The target is a DUF4157 domain-containing protein from a Poribacteria bacterium.

Target sequence: MLSIRHWKPLFIQHQPILICLSYLAPIEIHAITLGPIVFSRNKIGAVTKNHESIHFQQYLETLFIGFLLVYLWDWLMGLFKYRDGRKAYFSIRTEQEAYRHQQDLTYLQTGRRRWTWLKE

Starting nanobody: QVQLQESGGGLVQAGGSLRLSCTTSGRTSGLVAYSWFRQAPGEEREFVGAILWDEENPYYADSVKGRFTISRDNAKNTFYLQMNSLKTEDTAVYYCAASQNVRFLRPEEFYDYWGQGTQVTVSS

All structures and outcomes here are computed predictions, with no experiments to confirm them.

The first mutant is L52Y+L105F+P107T, numbered sequentially along the chain. The binder's L52 in CDR2 and L105 in CDR3 both touch target H30, while P107 rests on target I27. It ranks better and becomes the template, the design that further mutations build on. Y52 stays against H30, T107 only grazes I27, and F105 spreads across target E28, I29, H30 and R41. That broader aromatic contact may explain the gain, though the three mutations aren't tested separately.

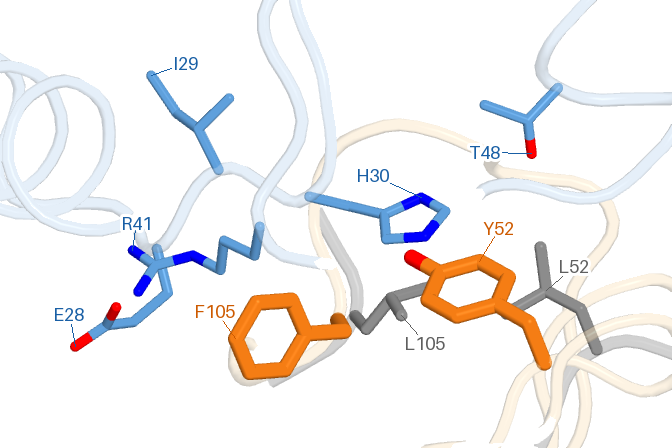
L105F and L52Y near target E28, I29, H30 and R41, with old side chains gray, new ones orange and target residues blue. These views use one predicted model apiece and draw its polar contacts as dashes; a bond that most other predictions lack is treated as absent in the text.

R106S shortens a CDR3 arginine that lies against target E28. Predicted affinity is far lower, and the nanobody can't be placed reliably. Losing a positive charge beside an acid may matter in this template, but no dependable structure confirms it.

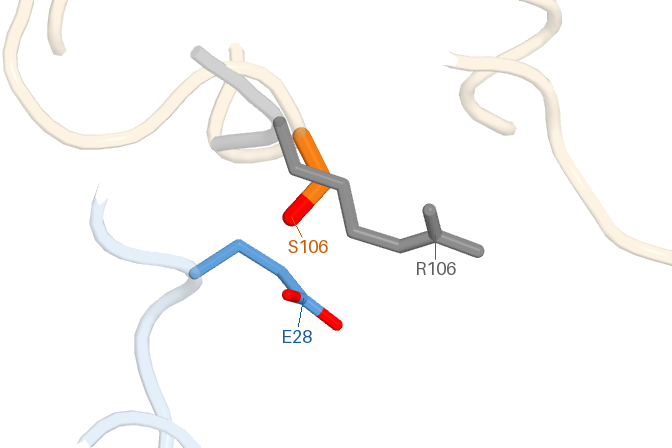
R106S beside target E28, overlaid on the template's pose.

R103L+F104M changes the middle of CDR3. Binder R103 forms salt bridges with target E52 and E95, and F104 contacts target I27, I29 and Y89. The pair ranks far worse. L103 keeps the backbone hydrogen bond to target H30 but loses the salt bridges, while M104 touches target I27 and E28. Leaving the acids without a positive partner is a likely cost, as is losing the ring.

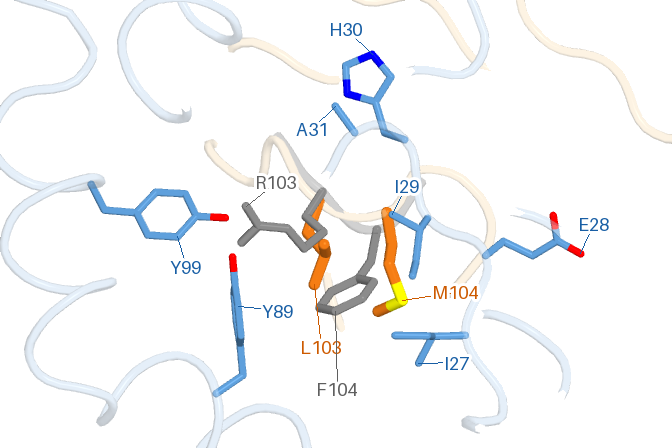
R103L+F104M among target I27, E28, I29, H30 and Y89.

N57D puts an acid in CDR2, where the asparagine touches target N42. The ranking hardly moves, and the template stays. The similarly shaped aspartate makes the same contact, suggesting that the amide matters little.

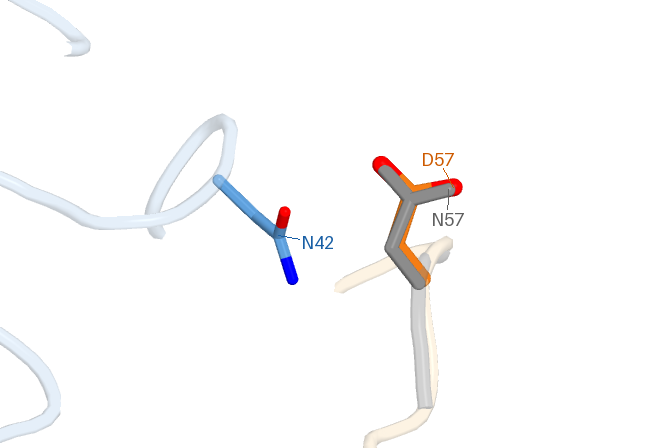
N57D beside target N42.

N101V replaces a CDR3 asparagine that hydrogen-bonds to target Y99. Predicted affinity is higher, making this the new template. V101 gives up that bond and settles against target F90. A small hydrophobic group on an aromatic ring is probably worth more here than a polar bond that must compete with water.

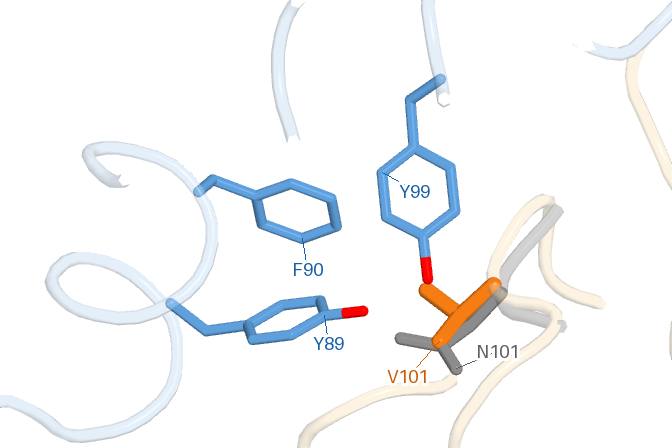
N101V near target Y89, F90 and Y99.

V32L+Y52N+F104I alters all three loops: V32 touches target V47, Y52 touches target H30, and F104 meets target I27, I29 and Y89. This mutant ranks far worse. Its binding mode is uncertain, so the removal of two aromatic rings is only a possible explanation.

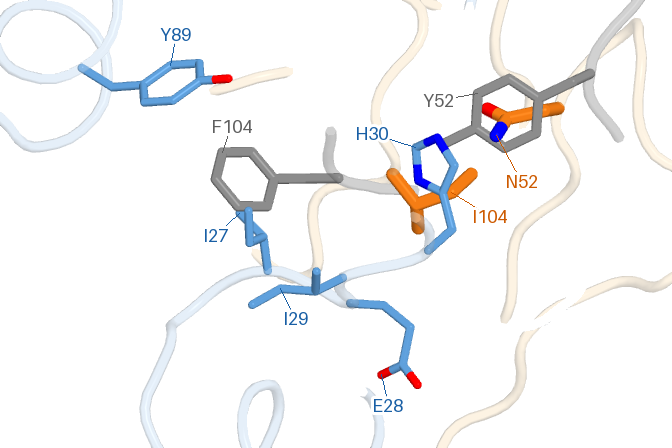
F104I and Y52N with target I27, I29, H30 and Y89.

In L31R+V32W+R103P, the old CDR1 residues brush target Q103 and contact V47, respectively, while binder R103 pairs with target E52 and E95. Predicted affinity is much lower, and no reliable complex emerges. Proline lacks both arginine's charge and a backbone NH, which could be damaging whatever the bulkier CDR1 residues do.

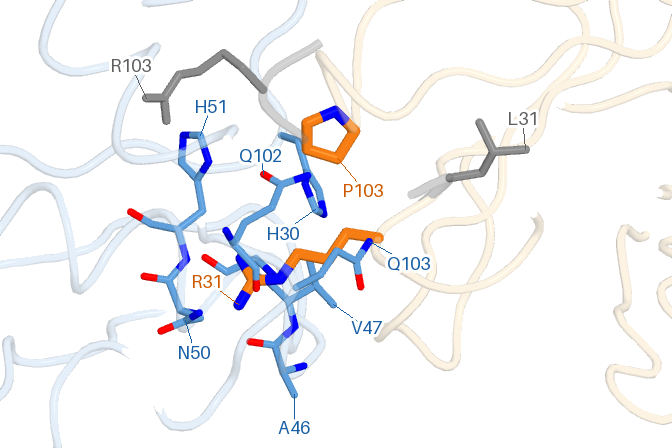
R103P and L31R overlaid on the template's pose, near target H30, V47, H51 and Q103.

V102T+R106S puts two hydroxyls into CDR3. V102 sits against target T48, H51 and Y99, with its backbone bonded to target H30 and Y99, and R106 lies against target E28. The mutant ranks better, and both mutations enter the template. T102 keeps the backbone bonds and the T48 contact, and S106 hydrogen-bonds to E28. R106S alone ranks far worse on the earlier template, so its effect appears to depend on context: T102, V101 or both may make the difference.

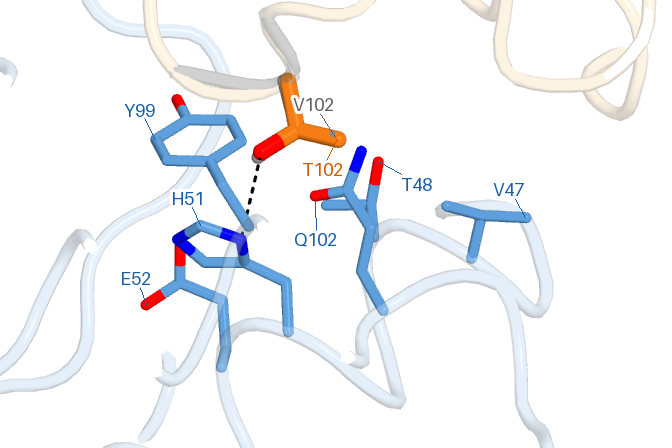
V102T among target T48, H51, E52 and Y99.

S29F+T102P changes a CDR1 serine with no lasting target contact and the threonine whose backbone bonds to target H30 and Y99. It ranks far worse, with no trustworthy placement. Proline can't donate a backbone hydrogen bond, making it the likelier culprit, although F29 may contribute.

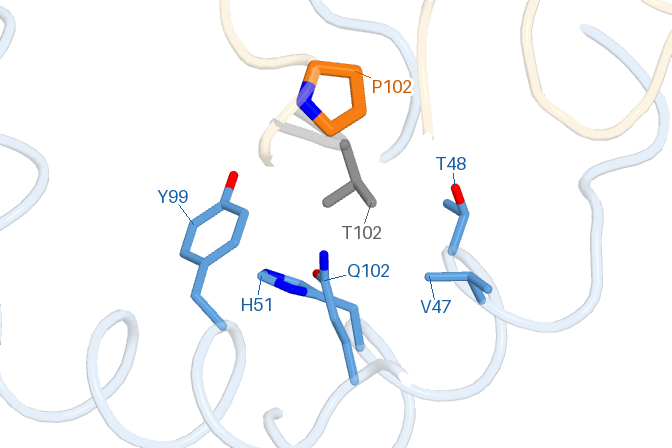
T102P overlaid on the template's pose, near target T48, H51 and Y99.

R103Y+F110H replaces the arginine that bridges target E52 and E95, along with a CDR3 ring nestled among target I27, R86, Y89 and F90. Predicted affinity falls sharply, and the interface is unresolved. Plausibly, tyrosine can't satisfy the acids, and histidine is too polar for the largely hydrophobic patch.

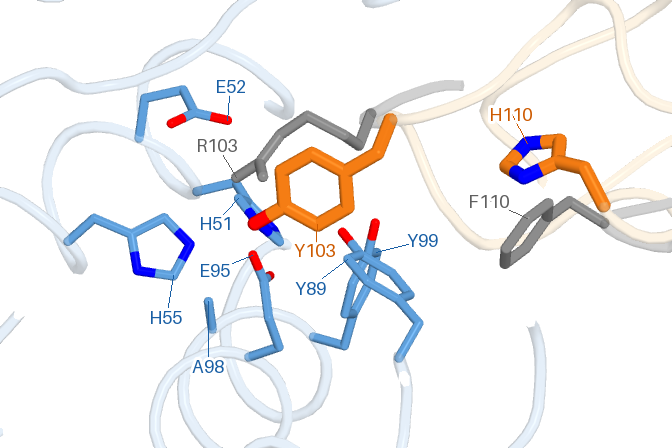
R103Y+F110H overlaid on the template's pose, with target E52, H55, Y89 and E95.

Y59H+F105Y swaps one ring for another at both sites. Y59 in CDR2 touches target H30 and R41 and hydrogen-bonds to N42, while F105 covers target E28 through H30 and R41. The result ranks far worse. H59 holds only N42, Y105 holds only H30, and binder T102 loses its backbone bond to H30. This surface seems sensitive to ring size and polarity.

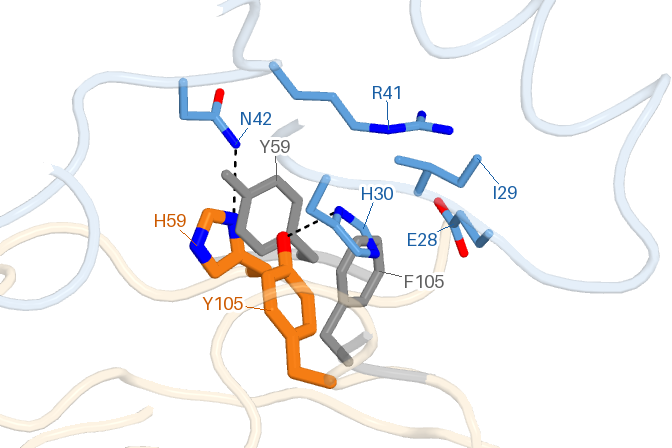
F105Y and Y59H around target E28, H30, R41 and N42.

V32W+T102N changes the residues lying against target V47 and T48. Predicted affinity is far lower. Yet W32 extends to target Q102 and Q103, and N102 hydrogen-bonds to target H30, T48 and Q102. The losses may outweigh these additions: binder position 102 drops its backbone bond to H30, G30 its bond to target Q103, and D54 its bonds to the backbone of target A46 and V47.

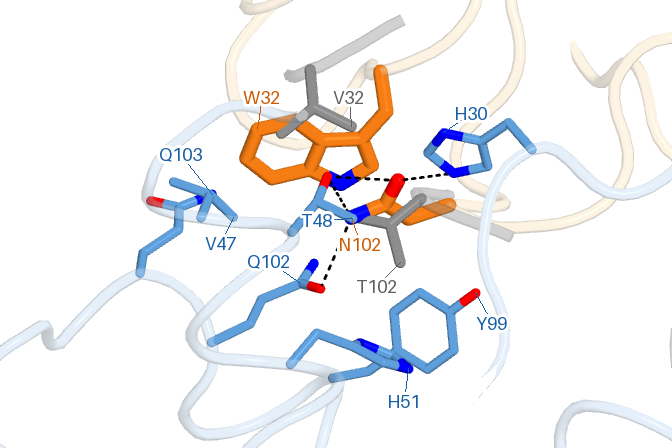
T102N and V32W with target H30, V47, T48, Q102 and Q103.

Y52G+Y59A+F104Y changes two tyrosines that touch target H30 and the phenylalanine on target I27, I29 and Y89. It ranks much worse and can't be positioned with confidence. Stripping the CDR2 rings probably uncovers H30, and the added hydroxyl may suit the isoleucines poorly.

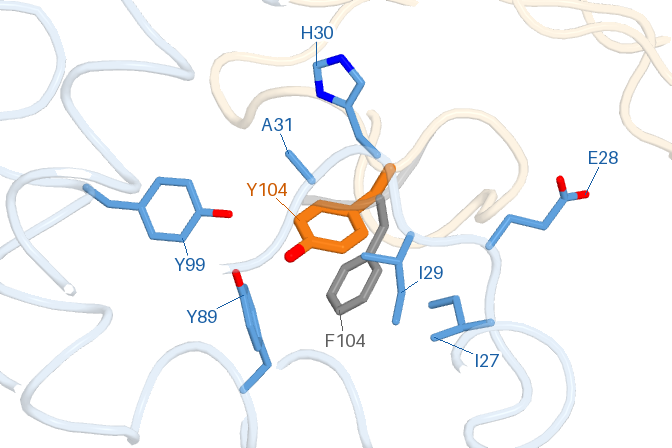
F104Y overlaid on the template's pose, near target I27, I29 and Y89.

T102P+F105P+E109K alters three CDR3 contacts: T102's backbone bonds to target H30 and Y99, F105's patch around target H30, and E109's backbone bond to target R86. Predicted affinity is far lower, with no dependable structure. Two prolines could distort the loop, and lysine brings a positive charge near R86.

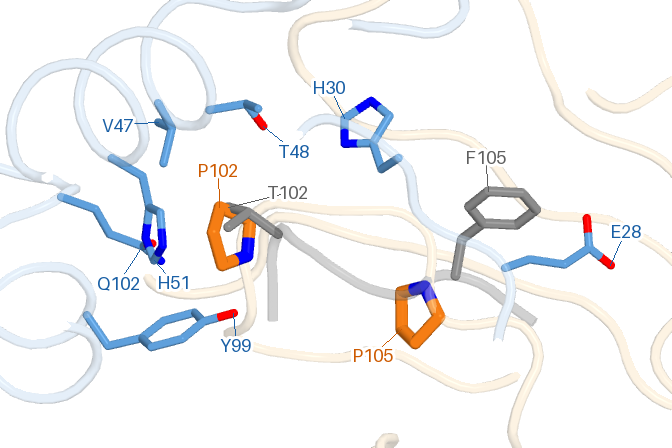
T102P and F105P overlaid on the template's pose, with target E28, H30, T48 and Y99.

F105P alone replaces the ring covering target E28, I29, H30 and R41. It ranks far worse. P105 reaches only E28 and H30, and the bonds from binder T102 to target H30 and from R103 to target A31 disappear. Proline apparently both shrinks the contact and unsettles the neighboring loop.

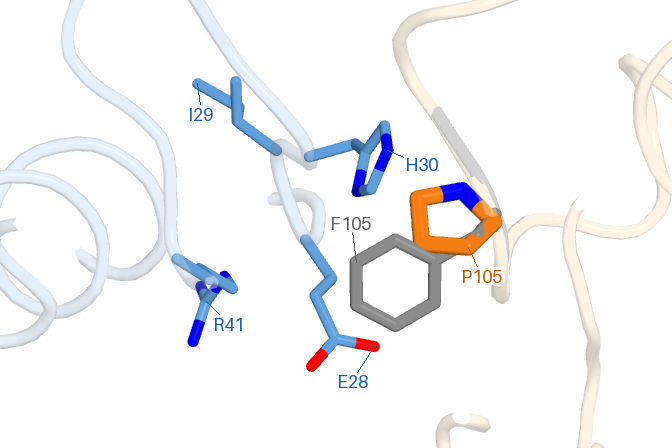
F105P beside target E28, I29, H30 and R41.

G30L+E55D+V101A spans the three loops. G30's backbone bonds to target Q103, E55 engages target H30, I44 and G45, and V101 touches target F90. The mutant ranks far below the template. L30 merely grazes Q103, A101 trades F90 for target Y99, and D55 keeps its hydrogen bonds. Binder T102 also lets go of target H30 and T48, hinting at a CDR3 shift that can't be assigned to one mutation.

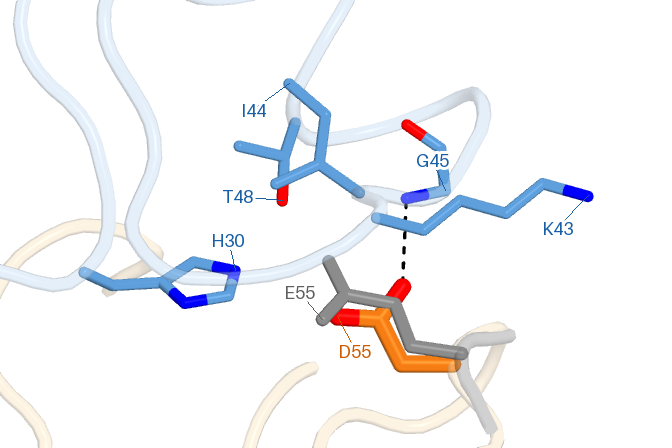
E55D near target H30, I44 and G45.

G30D adds a side chain to the CDR1 glycine that bonds to target Q103. Predicted affinity is essentially unchanged, and the template keeps glycine. D30 makes the same bond, presumably because it needs only backbone atoms.

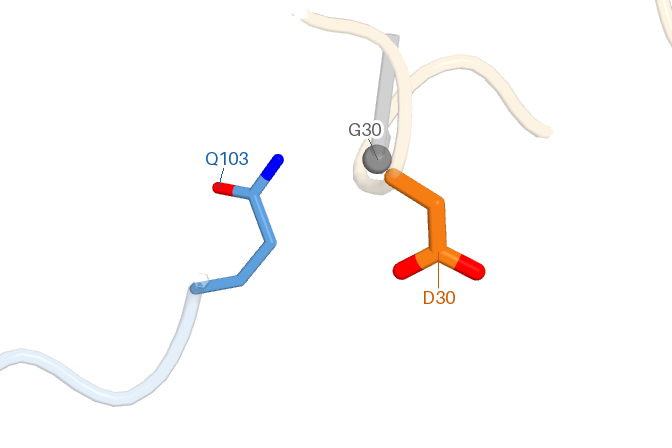
G30D beside target Q103.

The best design carries L52Y+N101V+V102T+L105F+R106S+P107T. It ranks far better than the starting nanobody, and its interface is predicted with confidence.

Final nanobody: QVQLQESGGGLVQAGGSLRLSCTTSGRTSGLVAYSWFRQAPGEEREFVGAIYWDEENPYYADSVKGRFTISRDNAKNTFYLQMNSLKTEDTAVYYCAASQVTRFFSTEEFYDYWGQGTQVTVSS

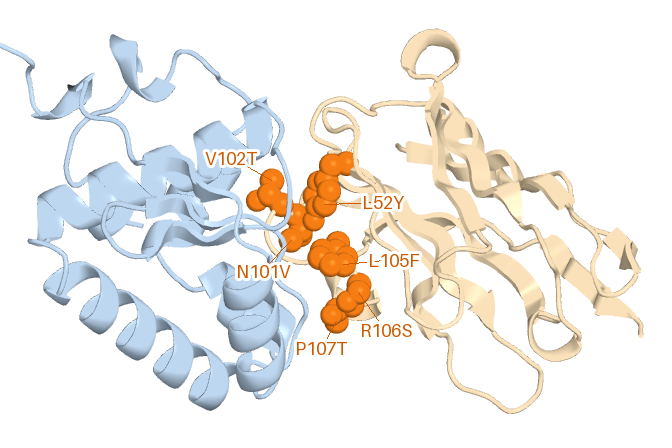
The final complex, with the target pale blue, the binder pale orange and side chains that differ from the start as orange spheres.

The predictions favor a binder centered on CDR3, with arginine at 103 facing target E52 and E95. Around it they favor phenylalanines: 104 on target I27, I29 and Y89, 105 over target E28 through H30 and R41, and 110 by target Y89 and F90. Every mutant replacing one of these ranks far worse, though only position 105 is tested alone. Position 101 does well with valine against target F90, and 102 with a compact, branched threonine or valine that preserves the backbone bonds to target H30 and Y99. Serine at 106 is supported only alongside V101 and T102.

In CDR2, the favored design keeps tyrosines at 52 and 59 against target H30, with D54 and E55 bonding to the target backbone from G45 to V47. Binder positions 30 and 57 tolerate aspartate without benefit. The predictions argue against proline at 102, 103 or 105, against combinations that enlarge V32 or remove the aromatic rings, and against new contacts that come at the expense of existing backbone hydrogen bonds.